# Antibody side chains at a mixed charged and nonpolar site on bS16

A site that sets lysines beside nonpolar side chains and exposed backbone poses a mixed chemical problem: a binder must cover the nonpolar surface while replacing the water it strips from polar groups. The target here is small ribosomal subunit protein bS16 from a Cloacimonadota bacterium, and the binder is an antibody Fv. None of these antibodies has been made or assayed, so all structures and effects on binding are predictions.

Target sequence: MIILRLKRGGRKKSPYYKVVAAEKDMKRDGRNVEELGFYHPCANPAAFQLKEDRVAYYLTNGATMSDTVKSLVKKAGIKLPS

Starting design: VH: QVQLVQSGAEVKKPGSSVKVSCRASGGTFSNYAISWVRQAPGQGLEWMGGILVSYGTTHYAQKFQGRVTITADASTSTAYMELSSLRSEDTAVYYCARGSDDIASLLITFADYFHYWGQGTLVTVSS VL: AIRMTQSPSSVSASVGDRVTITCRASQSVGYALAWYQQKPGKAPKLLIYSADDLESGVPSRFSGSGSGTDFTLTISSLQPEDFATYYCQQIKSGEPTFGPGTKVDIK

Modelled complex:
């Protein structure tokens, strides 16, 4: 029932993203189970952090991912469970 | 579909600068990073740096810090790489490159796989 | 920066041969590794990303394996168009780096 997804914040030209674990059936504004990382493309230098151990934990325990998070996790070098 | 077209070959003297252009078409220019990679004759590939086009943020390889400047002009879908204080060792083919069109390329830093490459620009530095 | 090495530096092979190329990273890169093919006078072409994912349009005779520091590119049955130089690339760090290349020549 857990999904890993992005939550977008910030301004139109200065976006800020959080990677979160959330209950799949909750509304998008519902409480997150855990914040797993962030991406701030407008920082100088651009700031990106992903809690690799926590991502692995949720995936091993049956969490799903949005398509965007799946691509991001793969680019971070995290092996996806089969 | 995505095409990266670079400016023509250049011959430069030691101590001068060169500015190579890379014009993008067939995709969203402002939603991705453009990287620059060079290859000296008979040698391997060397990443120089990149720019997040939407935000103007840059990152340079430690080797090129202080000599390379990467810029972009979203209105013309063109990225530029300028290398200063040229030496004969800077003789190389210079490539621009970028990742895929997916949304994750928008969110990634400058470290990416390069799905699209320009044709290369030969820069020759000789006295 | 993460240093990449490749072996062998060159290999002579015949059409139909199985060719194996290795790549080693100076520290773990997880699965954040790509393989490129480059022919003389041309830009590199992406073959494999995320260590073992085949890029669209790349023949299935190409495969990648490995994780961490040790990676392998395999060409299961070498074809005439496969004579080229092959490079690995890591993207784990903010400064992507390439291996020095492996040249595959006709025997």
């Amino acid at each position: 029932m857990i999904i890993l997804r992005l939550k977008r914040g910030g301004r139109k030209k200065s976006p800020y993203y959080k990677v979160v674990a959330a209950e799949k059936d909750m509304k998008r504004d519902g409480r997150n189970v855990e914040e797993l990382g962030f991406y701030h493309p407008c920082a100088n230098p651009a700031a990106f952090q992903l809690k690799e151990d926590r991502v692995a934990y949720y995936l091993t325990n049956g969490a799903t991912m949005s398509d965007t998070v799946k691509s991001l996790v793969k680019k971070a070098g995290i092996k996806l469970p089969s | 579909q995505v095409q990266l077209v670079q400016s023509g070959a250049e011959v430069k003297k030691p101590g001068s600068s060169v500015k190579v252009s890379c014009r993008a078409s067939g995709g969203t220019f402002s939603n991705y990073a453009i990287s620059w990679v060079r290859q000296a004759p008979g040698q391997g590939l060397e990443w120089m740096g990149g720019i997040l086009v939407s935000y103007g943020t840059t990152h340079y390889a430690q080797k090129f810090q202080g000599r390379v400047t990467i810029t972009a002009d979203a209105s013309t879908s063109t990225a530029y790489m300028e290398l200063s204080s040229l030496r004969s060792e800077d003789t190389a083919v210079y490539y621009c490159a970028r990742g895929s069109d997916d949304i994750a390329s928008l969110l990634i830093t400058f470290a990416d796989y390069f799905h699209y490459w320009g044709q290369g620009t030969l820069v020759t530095v000789s006295s | 920066a993460i240093r990449m090495t490749q072996s062998p530096s060159s290999v002579s092979a015949s059409v139909g041969d199985r060719v194996t190329i290795t790549c080693r990273a100076s520290q773990s890169v997880g699965y954040a590794l790509a393989w490129y093919q480059q022919k003389p006078g041309k830009a590199p072409k992406l073959l494999i990303y995320s260590a073992d994912d085949l890029e669209s349009g790349v023949p299935s005779r190409f495969s990648g394996s490995g994780s961490g520091t040790d990676f392998t590119l395999t060409i299961s049955s070498l074809q005439p168009e496969d004579f080229a130089t092959y490079y690995c690339q890591q993207i784990k760090s903010g400064e992507p780096t390439f291996g020095p290349g492996t040249k595959v020549d006709i025997k």

Binder residues carry the prefix H: or L: for the heavy or light chain, and target residues have no prefix. Numbering runs sequentially along each chain and follows no antibody scheme.

In the starting model, CDR-H2 lies against the target loop around P41, while CDR-H3 reaches Y39 and the helix bearing S71, K74 and K75. The light chain meets the end of that helix, along with G77, K79 and E52. Each trial applies one script-chosen mutation to the working design, meaning the best design so far, and is compared with it.

## The light-chain loops

Trial 1 changes K to D at position L:92 in CDR-L3, and predicted affinity falls. The lysine forms a salt bridge with E52 and a hydrogen bond to the backbone of A76. The variant has no reliable pose, but aspartate would be expected to forfeit both interactions and bring a like charge toward E52.

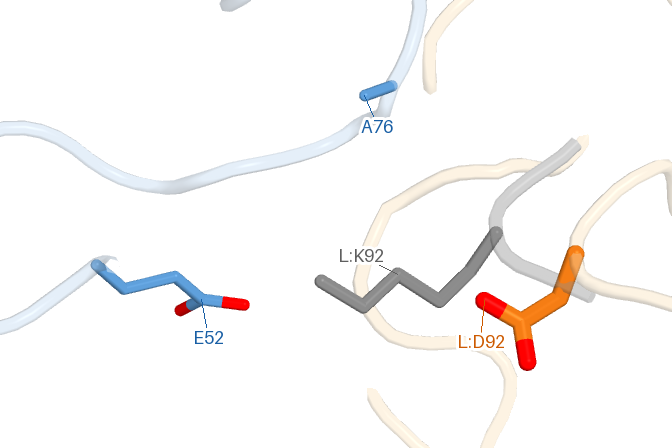
K (gray) to D (orange) at position L:92, with target residues E52 and A76 in blue. Here and below, any dashes link polar atoms that lie close in one sampled model; the discussion ignores those that don't recur across predictions.

Trial 2, I to V at position L:91 in the same loop, gives a predicted loss. The isoleucine only grazes K75, and the valine variant cannot be placed with confidence. Removing a carbon may leave the lysine less well covered, although so light a contact explains little.

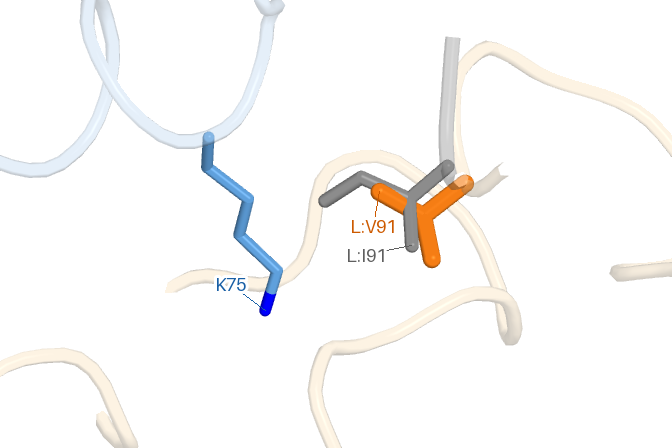
I to V at position L:91, beside K75.

In trial 3, S to W at position L:50 in CDR-L2 lowers predicted affinity. The serine sits at the very edge of contact with K74. No dependable complex emerges with tryptophan, whose large ring system may not fit beside the helix.

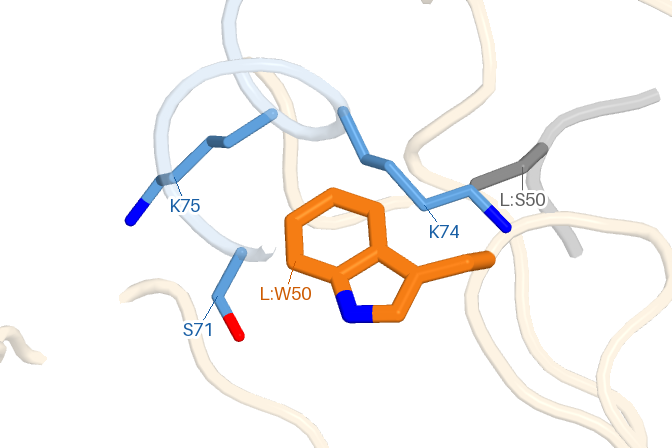
S to W at position L:50, with S71, K74 and K75.

Trial 4 changes A to F at position L:32 in CDR-L1, with a predicted loss. The alanine brushes K75 and G77, whereas the phenylalanine variant has no well-defined pose. Crowding is a plausible cause, since a faint contact need not mean spare room. The starting design remains the working design.

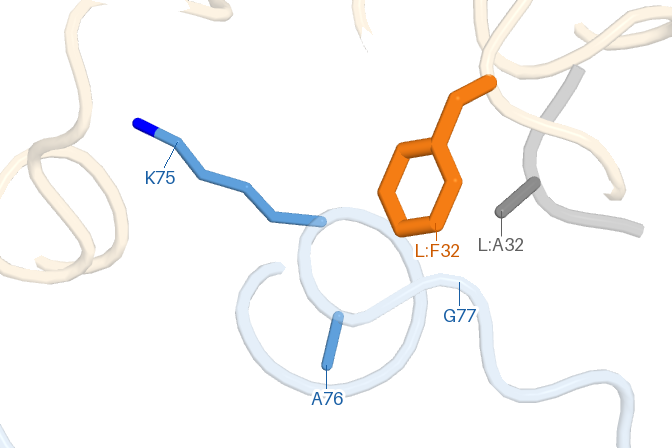
A to F at position L:32, with K75, A76 and G77.

## CDR-H2 and CDR-H3

Predicted affinity falls in trial 5, with Y to E at position H:55. The tyrosine rests against P15, P41 and C42, a largely nonpolar patch. The glutamate variant's placement is uncertain, but a carboxylate would probably pay to shed water here without finding a partner in that patch.

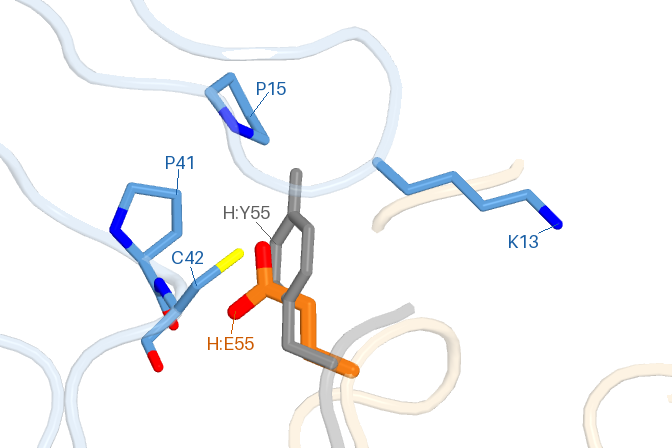
Y to E at position H:55, with the variant laid onto the earlier pose near K13, P15, P41 and C42.

Trial 6, L to G at position H:106 in CDR-H3, brings a predicted gain. The leucine has a backbone hydrogen bond to Y39, while the glycine makes no persistent target contact. Elsewhere, L:I91 now packs against K75. The local contacts do not explain the gain, though glycine's backbone freedom may let the loop settle more comfortably. H:G106 joins the working design.

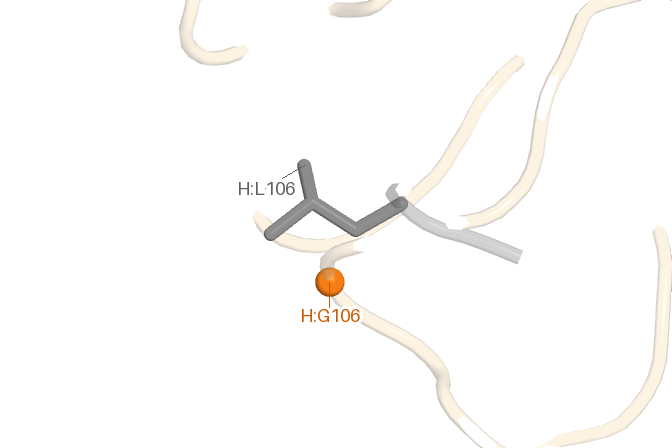
L to G at position H:106, with no target residue close enough to be drawn.

In trial 7, D to Q at position H:112 causes a large predicted loss. The aspartate forms a salt bridge with K75, and the glutamine variant yields no trustworthy pose. An amide can hydrogen-bond but cannot offset the lysine's charge, which suggests that the ion pair matters.

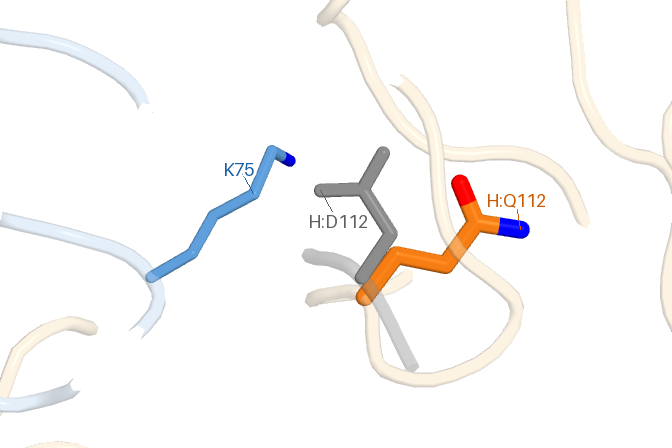
D to Q at position H:112, beside K75.

Trial 8 changes Y to F at position H:55, and predicted affinity rises. The ring keeps P41 and C42, though not P15 in this model. H:D101 gains a hydrogen bond to S71 and a salt bridge with K75, and H:L107 gains a backbone hydrogen bond to S71, while L:D53 loses its salt bridge with K74. Together with the glutamate result, this suggests that the patch prefers a nonpolar ring, although the distant changes may contribute. H:F55 is carried forward with H:G106.

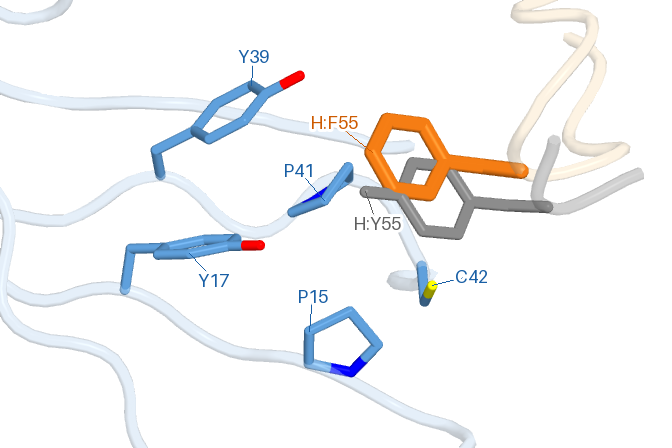
Y to F at position H:55, with P15, Y17, Y39, P41 and C42.

## Contacts at G77, P41 and K75

With Y to D at position L:31 in trial 9, predicted affinity falls sharply. The tyrosine lies against G77 and K79, and its backbone hydrogen-bonds to that of G77. The variant cannot be positioned reliably. Aspartate could in principle pair with K79, but that possibility apparently does not make up for losing the ring's broad surface.

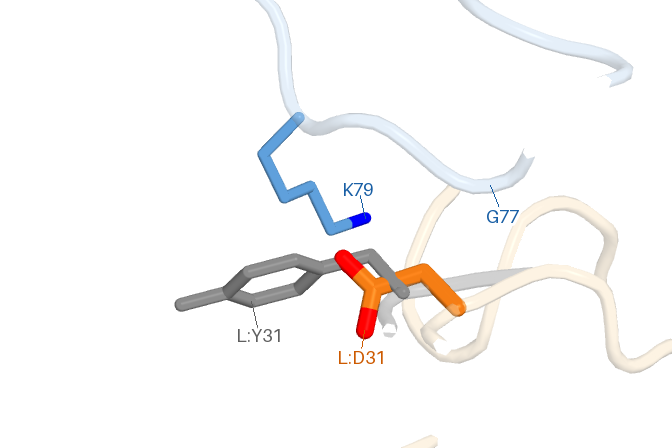
Y to D at position L:31, with G77 and K79.

Trial 10, L to I at position H:52 in CDR-H2, produces a large predicted loss. Leucine lightly touches P41 and A46, and isoleucine only P41. Nearby, H:F55 loses its packing on P41 and H:T57 its hydrogen bond to the P41 backbone, while H:L107 trades packing on T68 for S71. Branching closer to the backbone may displace CDR-H2, so a residue with little direct contact can still matter through its neighbors.

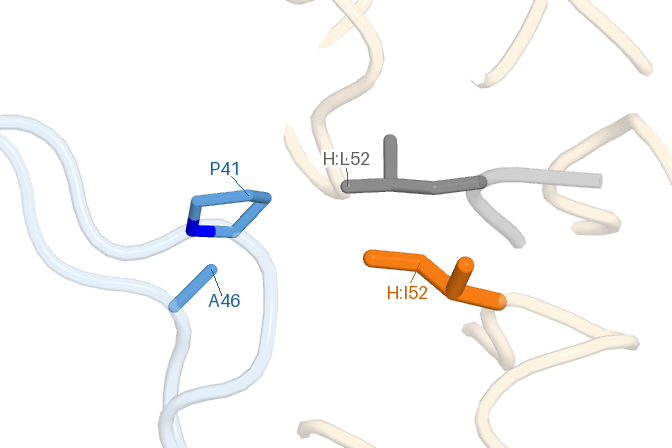
L to I at position H:52, with P41 and A46.

A large predicted loss accompanies D to T at position H:112 in trial 11. In the working design, the aspartate both packs against K75 and pairs with its charge. The threonine variant has no credible pose, and like glutamine it lacks the negative charge that seems to be needed here.

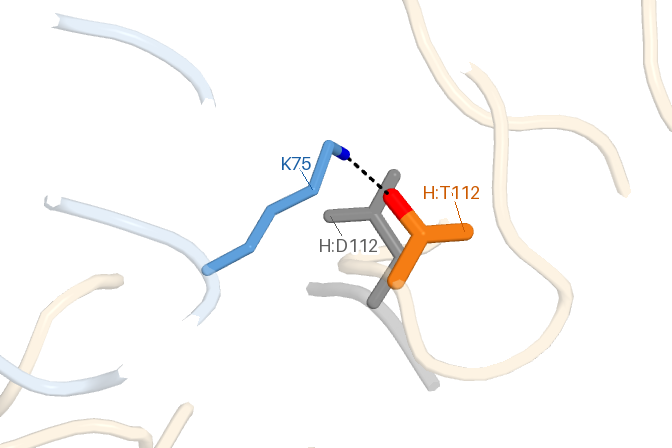
D to T at position H:112, beside K75.

Trial 12 changes D to E at position H:112, and predicted affinity falls, though less steeply than with the neutral residues. Glutamate retains the salt bridge, but neither it nor H:T109 now packs against K75. The extra methylene probably preserves the charge pairing at the expense of a close fit.

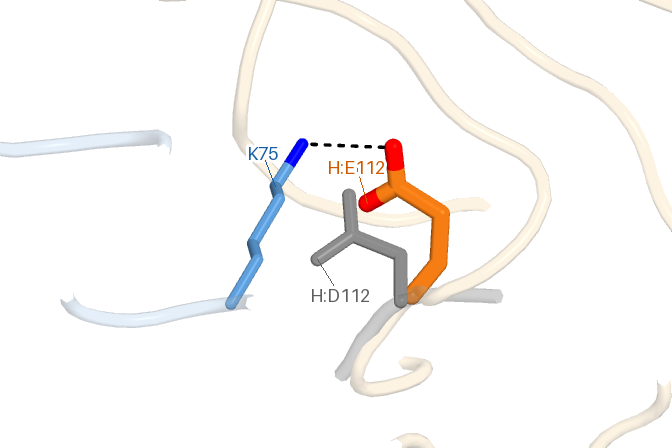
D to E at position H:112, beside K75.

In trial 13, Y to L at position L:31 gives a large predicted loss. The backbone hydrogen bond with G77 survives, but packing on G77 and K79 disappears and the pose shifts. H:F55 and H:T57 lose contacts at P41 and C42, while H:H59 picks up N44 and H:L107 packs against S71. Since both leucine and aspartate fare badly, the flat ring may count for more than nonpolar character alone.

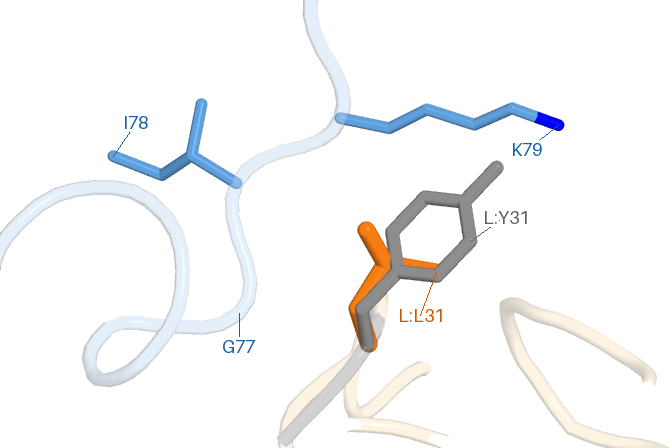
Y to L at position L:31, with the old binder laid onto the new pose near G77, I78 and K79.

## Nonpolar positions in CDR-L1 and CDR-H3

Trial 14, V to L at position L:29, leaves predicted affinity essentially unchanged. Valine skims G77, leucine skims both A76 and G77, and H:D112 loses its packing on K75. This peripheral position appears to tolerate an extra carbon without benefit, and the working design keeps valine.

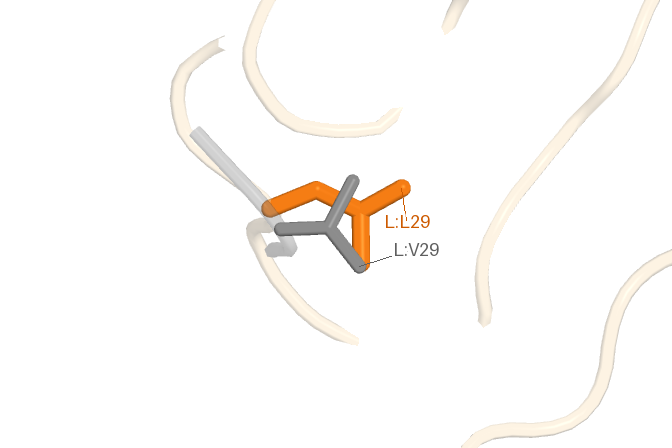
V to L at position L:29, with no target residue near enough to be drawn.

Predicted affinity falls steeply in trial 15, with F to G at position H:110. The phenylalanine covers A46, whereas glycine holds no lasting contact. The pose moves: H:F55 and H:T57 let go of P41, H:H59 meets A43 and A46, and H:D102 replaces H:D101 at S71. In contrast to the leucine removed at H:106, this side chain seems to brace the binding orientation.

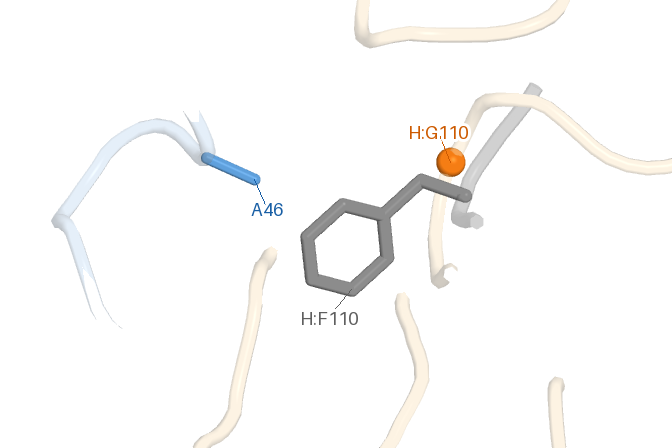
F to G at position H:110, beside A46.

Trial 16 changes A to D at position L:32, for a large predicted loss. Alanine sits just within reach of K75, A76 and G77, and the variant has no secure pose. A carboxylate may be poorly accommodated near the backbone carbonyls at the helix end. With the phenylalanine result, this points to a space suited to a small, neutral residue.

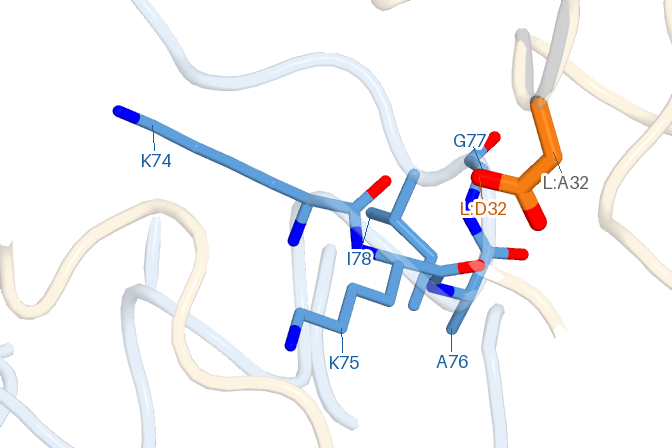
A to D at position L:32, with the variant laid onto the earlier pose near K74, K75, A76, G77 and I78.

In trial 17, I to F at position H:108 lowers predicted affinity. Both residues make a backbone hydrogen bond to Y39, and phenylalanine adds packing on F48, L72 and K75. Other CDR-H3 residues gain contacts at T68 and S71, but H:D101 loses its bonds to S71 and K75, and H:T57 leaves C42. The added nonpolar contact apparently fails to repay the interactions it disrupts.

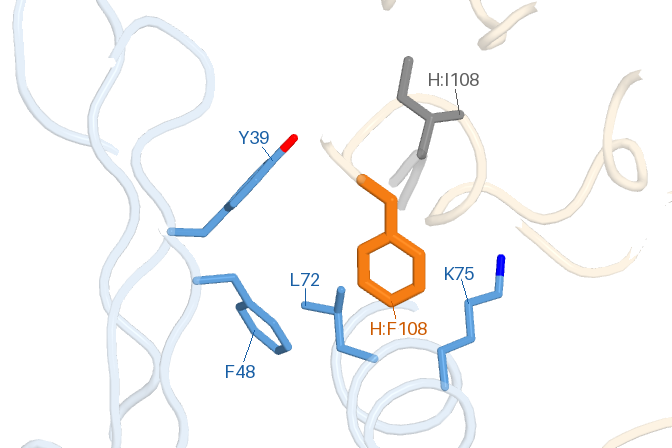
I to F at position H:108, with Y39, F48, L72 and K75.

Trial 18, L to I at position H:107, yields a predicted gain. Leucine packs against L6, Y39, T68 and L72, with backbone hydrogen bonds to S71 and K75. Isoleucine packs against Y39, S71, L72 and K75 and keeps only the bond to S71, while H:D101 adds a salt bridge with K74. The different branching may seat the loop better along the helix. H:I107 enters the working design.

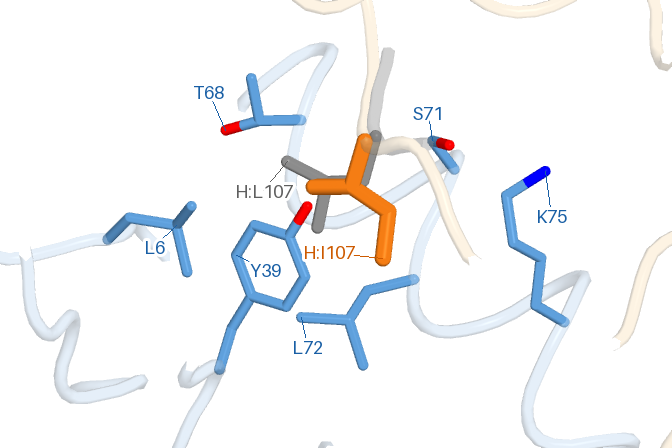
L to I at position H:107, with L6, Y39, T68, S71, L72 and K75.

## The whole interface

The best design combines Y to F at position H:55, L to G at position H:106 and L to I at position H:107, with the light chain unchanged. It shows a large predicted gain over the start, and its interface is modelled with confidence.

Final design: VH: QVQLVQSGAEVKKPGSSVKVSCRASGGTFSNYAISWVRQAPGQGLEWMGGILVSFGTTHYAQKFQGRVTITADASTSTAYMELSSLRSEDTAVYYCARGSDDIASGIITFADYFHYWGQGTLVTVSS VL: AIRMTQSPSSVSASVGDRVTITCRASQSVGYALAWYQQKPGKAPKLLIYSADDLESGVPSRFSGSGSGTDFTLTISSLQPEDFATYYCQQIKSGEPTFGPGTKVDIK

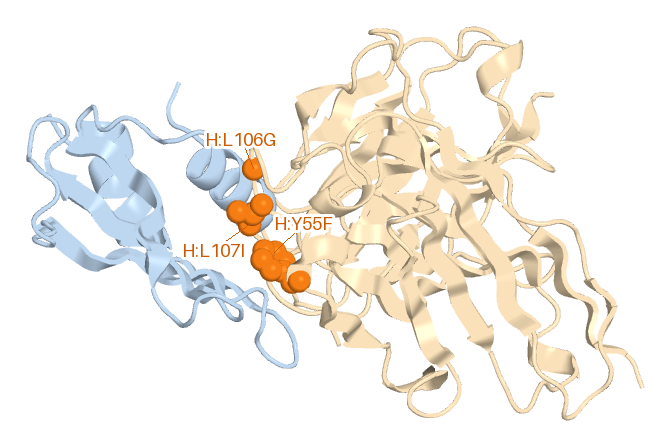
The whole final complex, with the target pale blue, the binder pale orange and the side chains that differ from the start as orange spheres.

The predictions favor a binder that surrounds K75 with both negative charge and close packing. H:D101 and H:D112 supply the charge, with aspartate preferred at H:112 over longer or neutral residues, while H:I107, H:T109 and L:I91 lie against the lysine. Further ion pairs join H:D101 to K74, L:D52 to K79 and L:K92 to E52.

Around this center, the models favor aromatic rings: H:F55 on P15, P41 and C42, H:F110 on A46, and L:Y31 on G77 and K79. They also prefer glycine at H:106 and distinguish between similar shapes, with leucine at H:52 but isoleucine at H:107. They argue against removing those rings, placing acids at H:55, L:31, L:32 or L:92, shortening L:I91, or putting bulky aromatics at L:32, L:50 or H:108.